User: A tyrosine sits on a target helix, with acidic and greasy side chains around it. How does a minibinder meet that surface? The target is DNA polymerase III subunit beta from Gammaproteobacteria.

Target sequence: MSKQSTTQATSLFIKEVKREFSIQRVLMFGSRVRGDEHGESDIDLAVLMEEASGDFFSLKMKLDDIAYDILLETGMRIQALPIWQNEWQQPERYSNPYLIKNIQREGVAL

Starting binder: MESFLLKMGKELKEAGYSKEEIFKALREAVKPERKSVIKQISPGGEQTPELQEQYDELEDQFYEAVKEL

Predicted structure:
């Protein structure tokens, strides 16, 4: 099975997410942006929500369900991370500020 | 060492279930553990390297099982 393009998989993911959720934008980050991916590296996507805060557990489960559908259809593995505006605007207030700061520095808007 | 998910996928394939049916079954089989792990990891709480590794390993097992479909 030939490998599907990163663009096709991410476009499908964004389309499905926008049908169910009000998002500000999606940023690609991680190894594929840095250029140090290994063979079957994941596509890491940060999903910036319009809301100030939300329920991580509920949204993460729903985003992963969409990612699983994309995996079946394209063979591309997406790992989605929901980020709300409170975390995005004030990373130092959260336990993992370096992750958010790395996405802000290196992330590529899709 | 063969994960439970990989074994389940192979057994269902041998039983004649379609790729989509097997995929759905694997998603349901992993769901309880995924709920548990995701509940323990929180961007505003205790995201330790150990919990992140646990989440990543579970995702790897699922991916490995799906790759064999």
């Amino acid at each position: 099975m030939s490998k599907q393009s990163t663009t096709q998989a991410t476009s499908l993911f964004i389309k499905e997410v926008k049908r169910e959720f009000s998002i500000q934008r999606v940023l690609m980050f991680g190894s594929r942006v840095r250029g140090d991916e290994h063979g079957e590296s994941d596509i890491d996507l940060a999903v910036l929500m319009e809301e100030a805060s939300g329920d991580f557990f509920s949204l993460k489960m729903k985003l992963d369900d969409i990612a699983y559908d994309i995996l079946l259809e394209t063979g591309m593995r997406i790992q989605a991370l929901p980020i709300w505006q409170n975390e995005w605007q004030q990373p130092e207030r959260y336990s993992n500020p370096y992750l958010i700061k790395n996405i802000q520095r290196e992330g590529v808007a899709l | 060492m063969e994960s439970f998910l990989l074994k389940m996928g192979k057994e269902l394939k041998e039983a004649g279930y379609s790729k989509e049916e097997i995929f759905k079954a694997l998603r349901e089989a992993v769901k309880p553990e995924r709920k548990s792990v995701i509940k323990q990891i929180s961007p505003g709480g205790e995201q330790t390297p150990e919990l992140q590794e646990q989440y990543d390993e579970l995702e790897d097992q699922f991916y490995e099982a799906v790759k064999e479909l």

Model: The structures and the effect of every swap come from computational prediction, not measurement. The tyrosine is the target's Tyr68. Its helix also carries Phe56, Phe57 and Met61 toward one end, Asp64, Asp65 and Asp69 around the middle, and Leu71 and Leu72 toward the other end. The binder lays its second and third helices across this surface. Each trial makes swaps in the template, meaning the best binder so far, and is compared with it.

User: What does E59Q do?

Model: Predicted affinity rises, and E59Q enters the template. On the binder's third helix, Gln59 keeps the hydrogen bond that glutamate makes to the target's Tyr68 and also rests against the ring. Shedding a negative charge near the target's Asp64 may help. Binder Arg34 rearranges too, giving up its bonds to target Asp64 and Tyr68 and gaining one to the Met61 backbone.

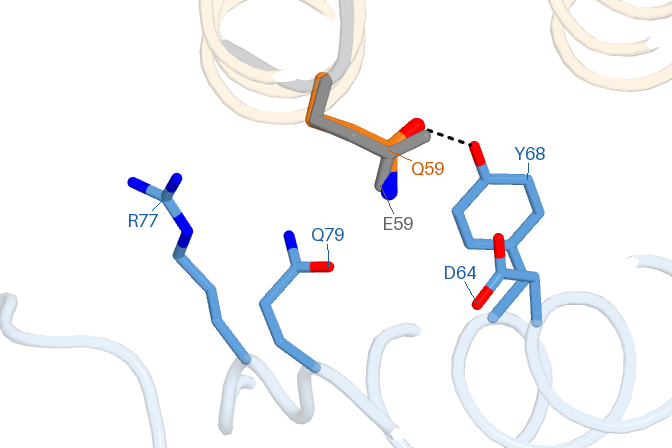
E59Q near target Asp64, Tyr68 and Arg77, with the old side chain gray, the new one orange and target residues blue. The close-ups each come from a single predicted structure, whose polar contacts are dashed; some don't hold up in repeat predictions, and the text doesn't count them.

User: How about R27Y/Y63D?

Model: This is expected to be a much weaker binder, with no reliable placement on the target. In the template, Arg27 on the second helix forms salt bridges with target Asp65 and Asp69, while Tyr63 on the third lies against target Leu71 and Arg77. The swaps remove a well-matched charge and a broad ring, and either loss could be responsible.

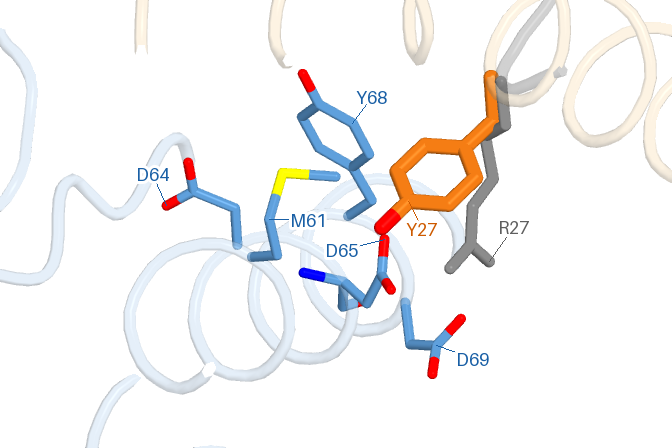
R27Y with target Asp65, Tyr68 and Asp69.

User: And F62I?

Model: The modelled interaction gets far weaker, and the binder's position becomes uncertain. Phe62, on the third helix, normally touches target Tyr68 and Leu71. Isoleucine is also hydrophobic, but it is smaller and branches near the backbone, so it probably cannot fill the same space.

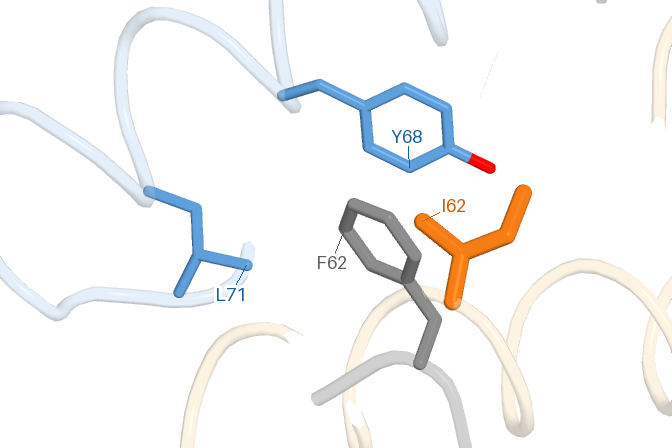
F62I beside target Tyr68 and Leu71.

User: What happens with Y63P?

Model: Predicted affinity falls steeply, and no dependable complex emerges. Proline removes the ring that covers target Leu71 and Arg77. It also lacks the backbone hydrogen that a helix needs, so it may distort the binder's third helix.

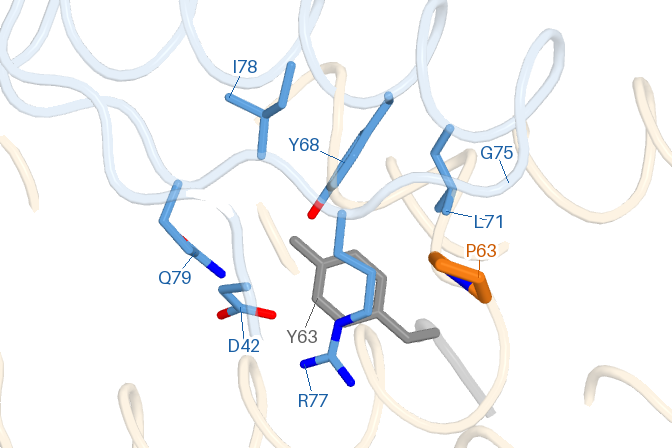
Y63P with target Tyr68, Leu71 and Arg77.

User: What about M1E/R34K?

Model: The pair is expected to bind far more weakly, and its docking is unresolved. The binder's Met1 has no lasting contact with the target. Arg34, on the second helix, reaches target Met61, Tyr68 and Asp65. Lysine keeps the charge but lacks arginine's flat, hydrogen-bonding tip. That makes it the likelier cause, though the swaps are not separated.

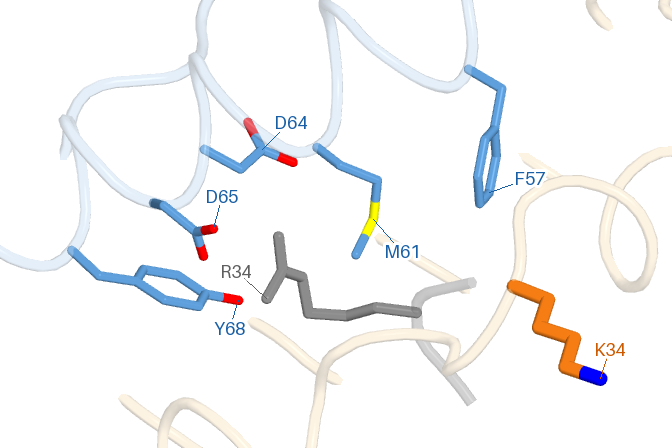
R34K near target Met61, Asp65 and Tyr68.

User: How does R27W/E46P fare?

Model: The modelled interaction weakens greatly, leaving no trustworthy arrangement. Tryptophan cannot replace the binder Arg27's salt bridges to target Asp65 and Asp69. Proline, meanwhile, constrains the binder loop where Glu46 touches target Ser95. A second aromatic at position 27 suggests that the charge matters, but again it comes with another swap.

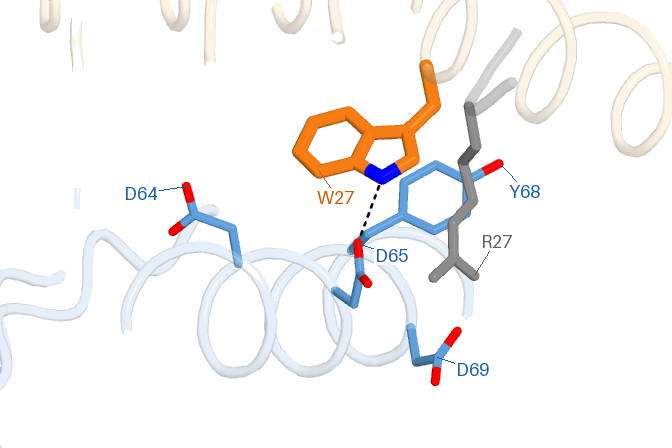
R27W with target Asp65, Tyr68 and Asp69.

User: What does K67L change?

Model: Predicted affinity holds about level, so the template keeps Lys67. Near the end of the third helix, the lysine's salt bridge to target Glu40 gives way to leucine contacts with target Leu71 and Gly75. The new packing seems roughly to repay the lost charge pair.

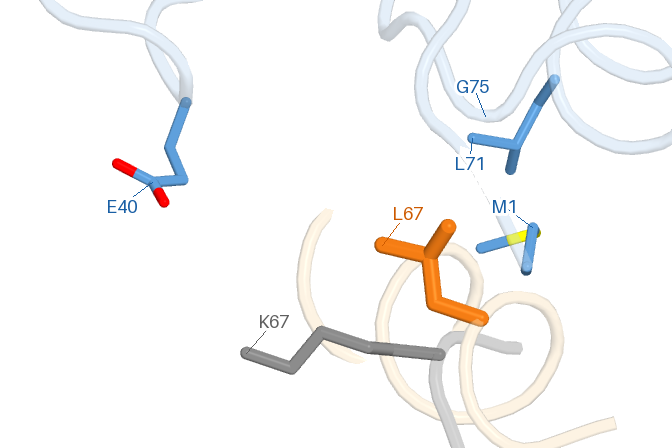
K67L near target Glu40, Leu71 and Gly75.

User: And F23M/V66T?

Model: Predicted affinity drops sharply, with no credible binding geometry. Binder Phe23, on the second helix, sits against target Tyr68 and Leu72, and Val66, on the third, against Leu71. Methionine trades a rigid ring for a flexible chain, and threonine brings a hydroxyl to a greasy patch. Either could loosen this end of the interface.

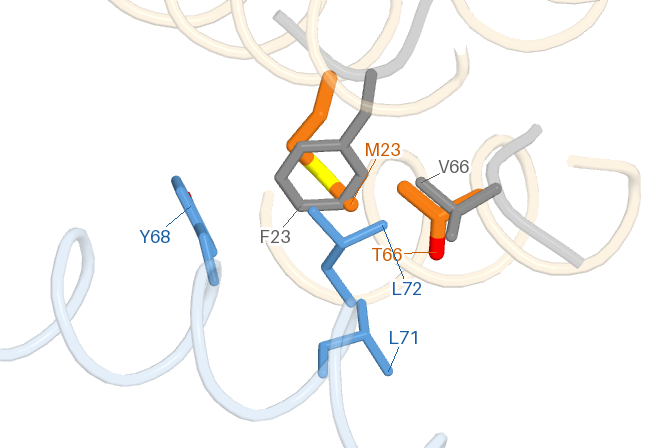
F23M and V66T around target Tyr68, Leu71 and Leu72.

User: What comes of K39E/Q47R?

Model: This is expected to be a stronger binder, and both swaps join the template. In the binder's loop, Gln47 has no persistent contact, whereas Arg47 lies against target Phe56 and Tyr94 and hydrogen-bonds to the latter. On the second helix, Glu39 gives up the lysine's contact with target Phe57. The whole binder shifts, and its Gln59 gains a hydrogen bond to target Asp64. Arginine's reach toward the aromatic rings is a plausible explanation, but neither swap is tested alone.

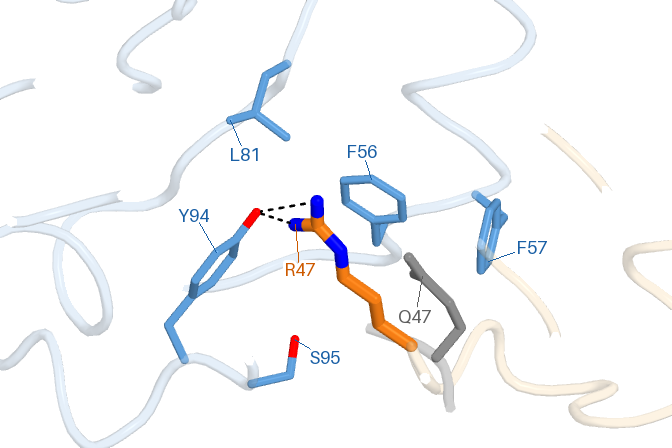
Q47R with target Phe56, Phe57 and Tyr94.

User: What about Y63Q?

Model: The modelled interaction becomes much weaker, and the binder cannot be placed with confidence. In this template, Tyr63 spans target Tyr68, Leu71 and Arg77. Glutamine suits a helix, so the lost ring surface is a likelier cause than backbone damage, at least in this setting.

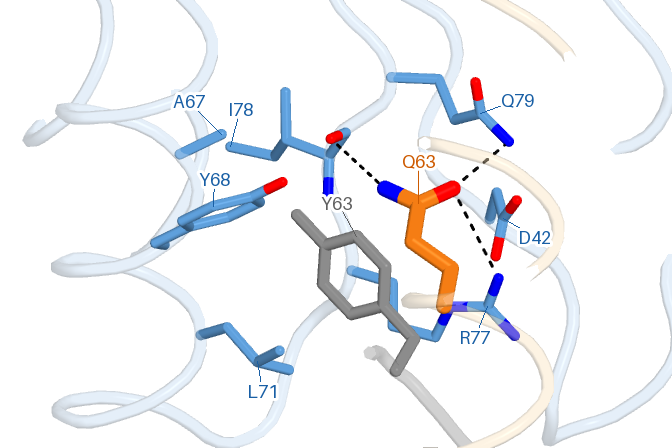
Y63Q beside target Tyr68, Leu71 and Arg77.

User: And R34K/V66K?

Model: Predicted affinity falls a long way, and the structure of the complex is in doubt. Lysine again replaces the binder arginine that meets target Met61, Asp65 and Tyr68, while another puts a charge where Val66 touches target Leu71. Both variants with Lys34 fare poorly, which casts suspicion on it without isolating it.

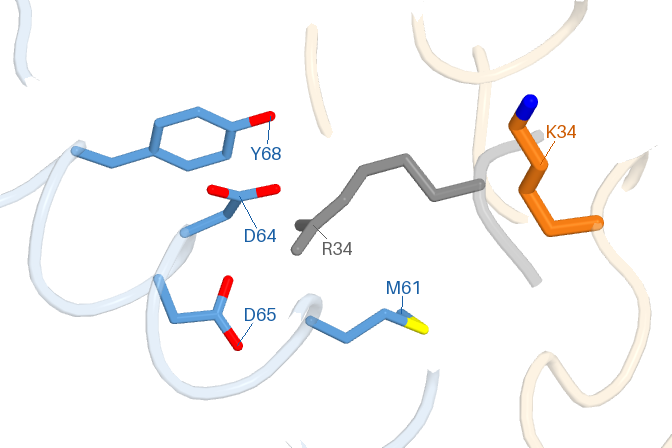
R34K with target Met61, Asp64, Asp65 and Tyr68.

User: What does R34Q do by itself?

Model: It is expected to be a weaker binder. Gln34 only grazes target Met61 and Tyr68, and it loses arginine's salt bridge to Asp65 and hydrogen bond to the Met61 backbone. Binder Arg27 picks up a salt bridge with Asp65, apparently without making up the difference. Glutamine seems to offer too little packing in return for what it removes.

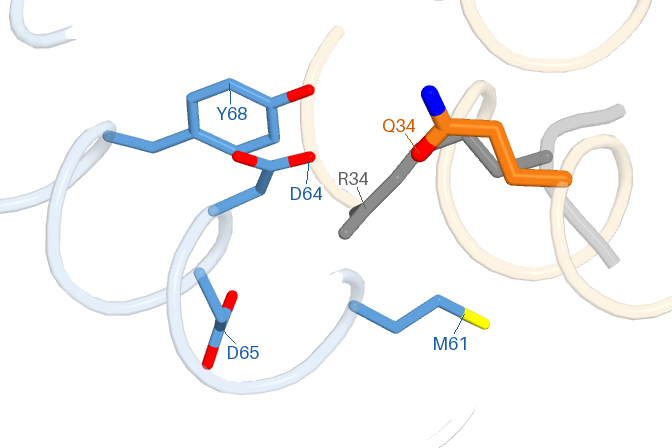
R34Q near target Met61, Asp65 and Tyr68.

User: How about E14K?

Model: The modelled interaction is essentially unchanged, and the swap is not kept. Position 14 is on the binder's first helix, where neither side chain engages the target, so the charge reversal probably has little to act on.

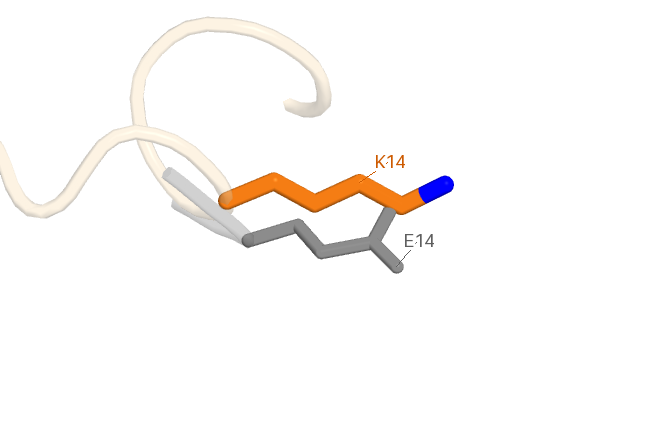
E14K, with no target residue near enough to draw.

User: What happens with R34L/Q52L?

Model: Predicted affinity rises, and the template takes both. Binder Leu34 gives up arginine's polar bonds but stays against target Met61. On the third helix, Leu52 settles against target Phe57, which glutamine only brushes. Binder Arg27 regains its salt bridge to target Asp65, and Val30 meets target Tyr68. Greasy side chains plausibly suit these greasy partners, though the credit cannot be divided. Position 34 evidently can do without a charge in this combination.

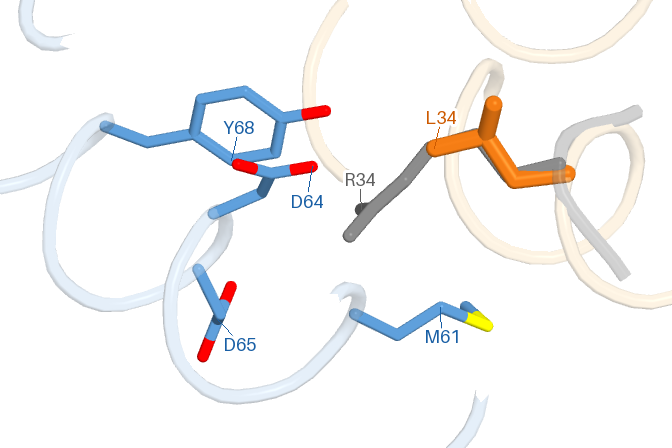
R34L with target Met61, Asp65 and Tyr68.

User: And P32K?

Model: The modelled interaction gets stronger, so Lys32 is carried forward. Neither proline nor lysine makes a steady target contact here, and any benefit is presumably indirect. Removing proline may let the second helix form more regularly. Elsewhere, binder Lys31 now touches target Asp65, and Leu52 reaches target Phe56.

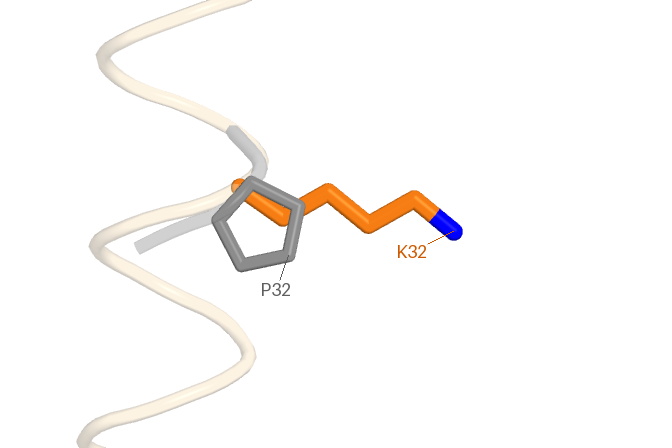
P32K, with no target residue within drawing range.

User: What does F62L do?

Model: Predicted affinity falls. Leu62 still touches target Tyr68, but binder Val30 loses that ring, Ile38 loses target Met61, and Gln59 loses its hydrogen bond to target Asp64. Together with the isoleucine result, this suggests that phenylalanine's size and flat shape help seat the surrounding residues.

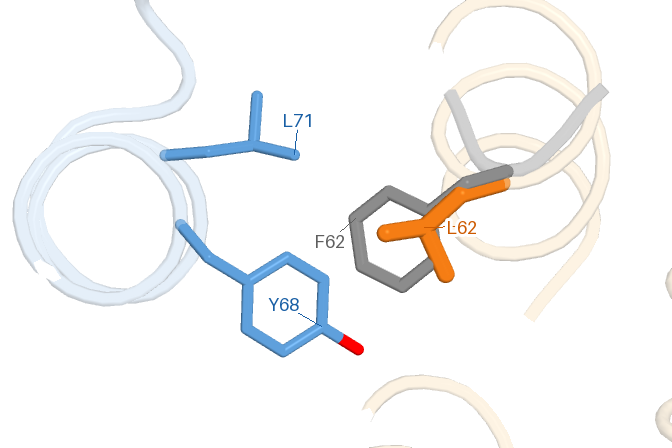
F62L beside target Tyr68 and Leu71.

User: How does V30K/E46D turn out?

Model: It is expected to be a far weaker binder. Lys30, on the second helix, still touches target Tyr68, and Asp46 in the loop skims target Phe57 just as glutamate does. The losses lie elsewhere: binder Lys31 leaves target Asp65, Asp60 loses its salt bridge to target Arg77, and Val66 leaves target Leu71. A long, charged chain in valine's place may disturb the fit, but the contacts do not settle which swap is responsible.

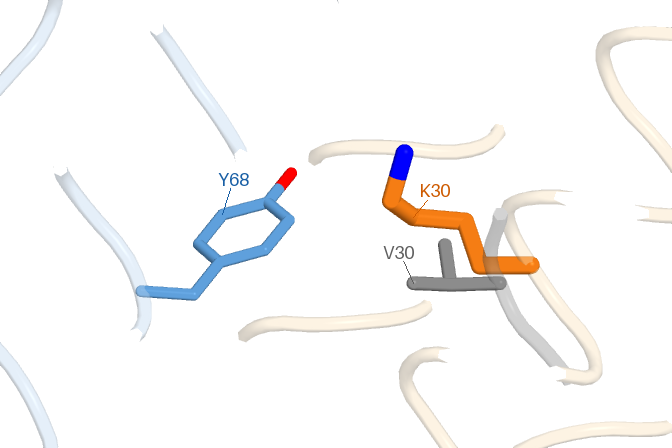
V30K next to target Tyr68.

User: What about L51I/Y63Q?

Model: Predicted affinity stays about the same, and the template stands. On the third helix, Ile51 touches target Phe57 as leucine does. Gln63 keeps target Leu71 and Arg77 but loses Tyr68, while binder Phe62 gains Leu71. This contrasts with the large predicted loss from Y63Q earlier. The swaps adopted since then, or Ile51 itself, may make the ring dispensable, but the contacts do not show how.

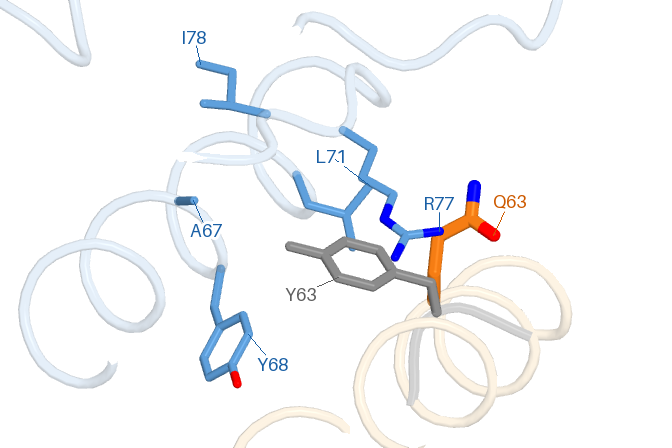
Y63Q with target Ala67, Tyr68, Leu71 and Arg77.

User: Which design comes out best overall, and what does this target want?

Model: The best carries P32K/R34L/K39E/Q47R/Q52L/E59Q. It is expected to be a much stronger binder than the starting design, and its interface is predicted with confidence.

Final binder: MESFLLKMGKELKEAGYSKEEIFKALREAVKKELKSVIEQISPGGERTPELLEQYDELQDQFYEAVKEL

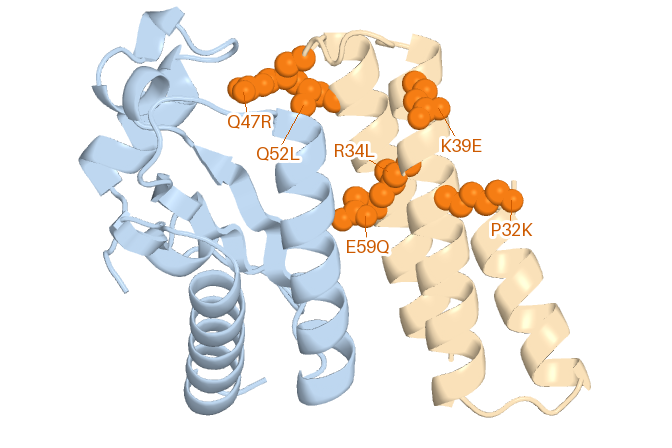
The final complex, with the target pale blue, the binder pale orange and side chains that differ from the start shown as orange spheres.

The predictions favor a close hydrophobic enclosure for the target's Tyr68, Leu71 and Leu72, supplied by binder Phe23, Val30, Phe62, Tyr63 and Val66. Position 62 does best with its aromatic ring, and tyrosine is the safer choice at 63. At 59, neutral glutamine is preferred to glutamate and hydrogen-bonds to target Asp64 and Tyr68.

Toward the target's Phe56, Phe57 and Met61, the favored design places binder Leu34, Ile38, Leu51, Leu52 and Tyr55, with Arg47 extending to target Tyr94 and Glu87. It also matches charges, setting binder Arg27 and Lys31 against the target's Asp65 and Asp69 patch, and binder Asp60 against target Arg77. Position 67 accepts either lysine or leucine.

The predictions disfavor proline at helical positions 32 and 63, smaller aliphatic residues at 62, and glutamine at 34. With less certainty, because these come only in paired swaps, they also argue against aromatics at 27, methionine at 23, lysine at 30 or 34, and polar or charged side chains at 66.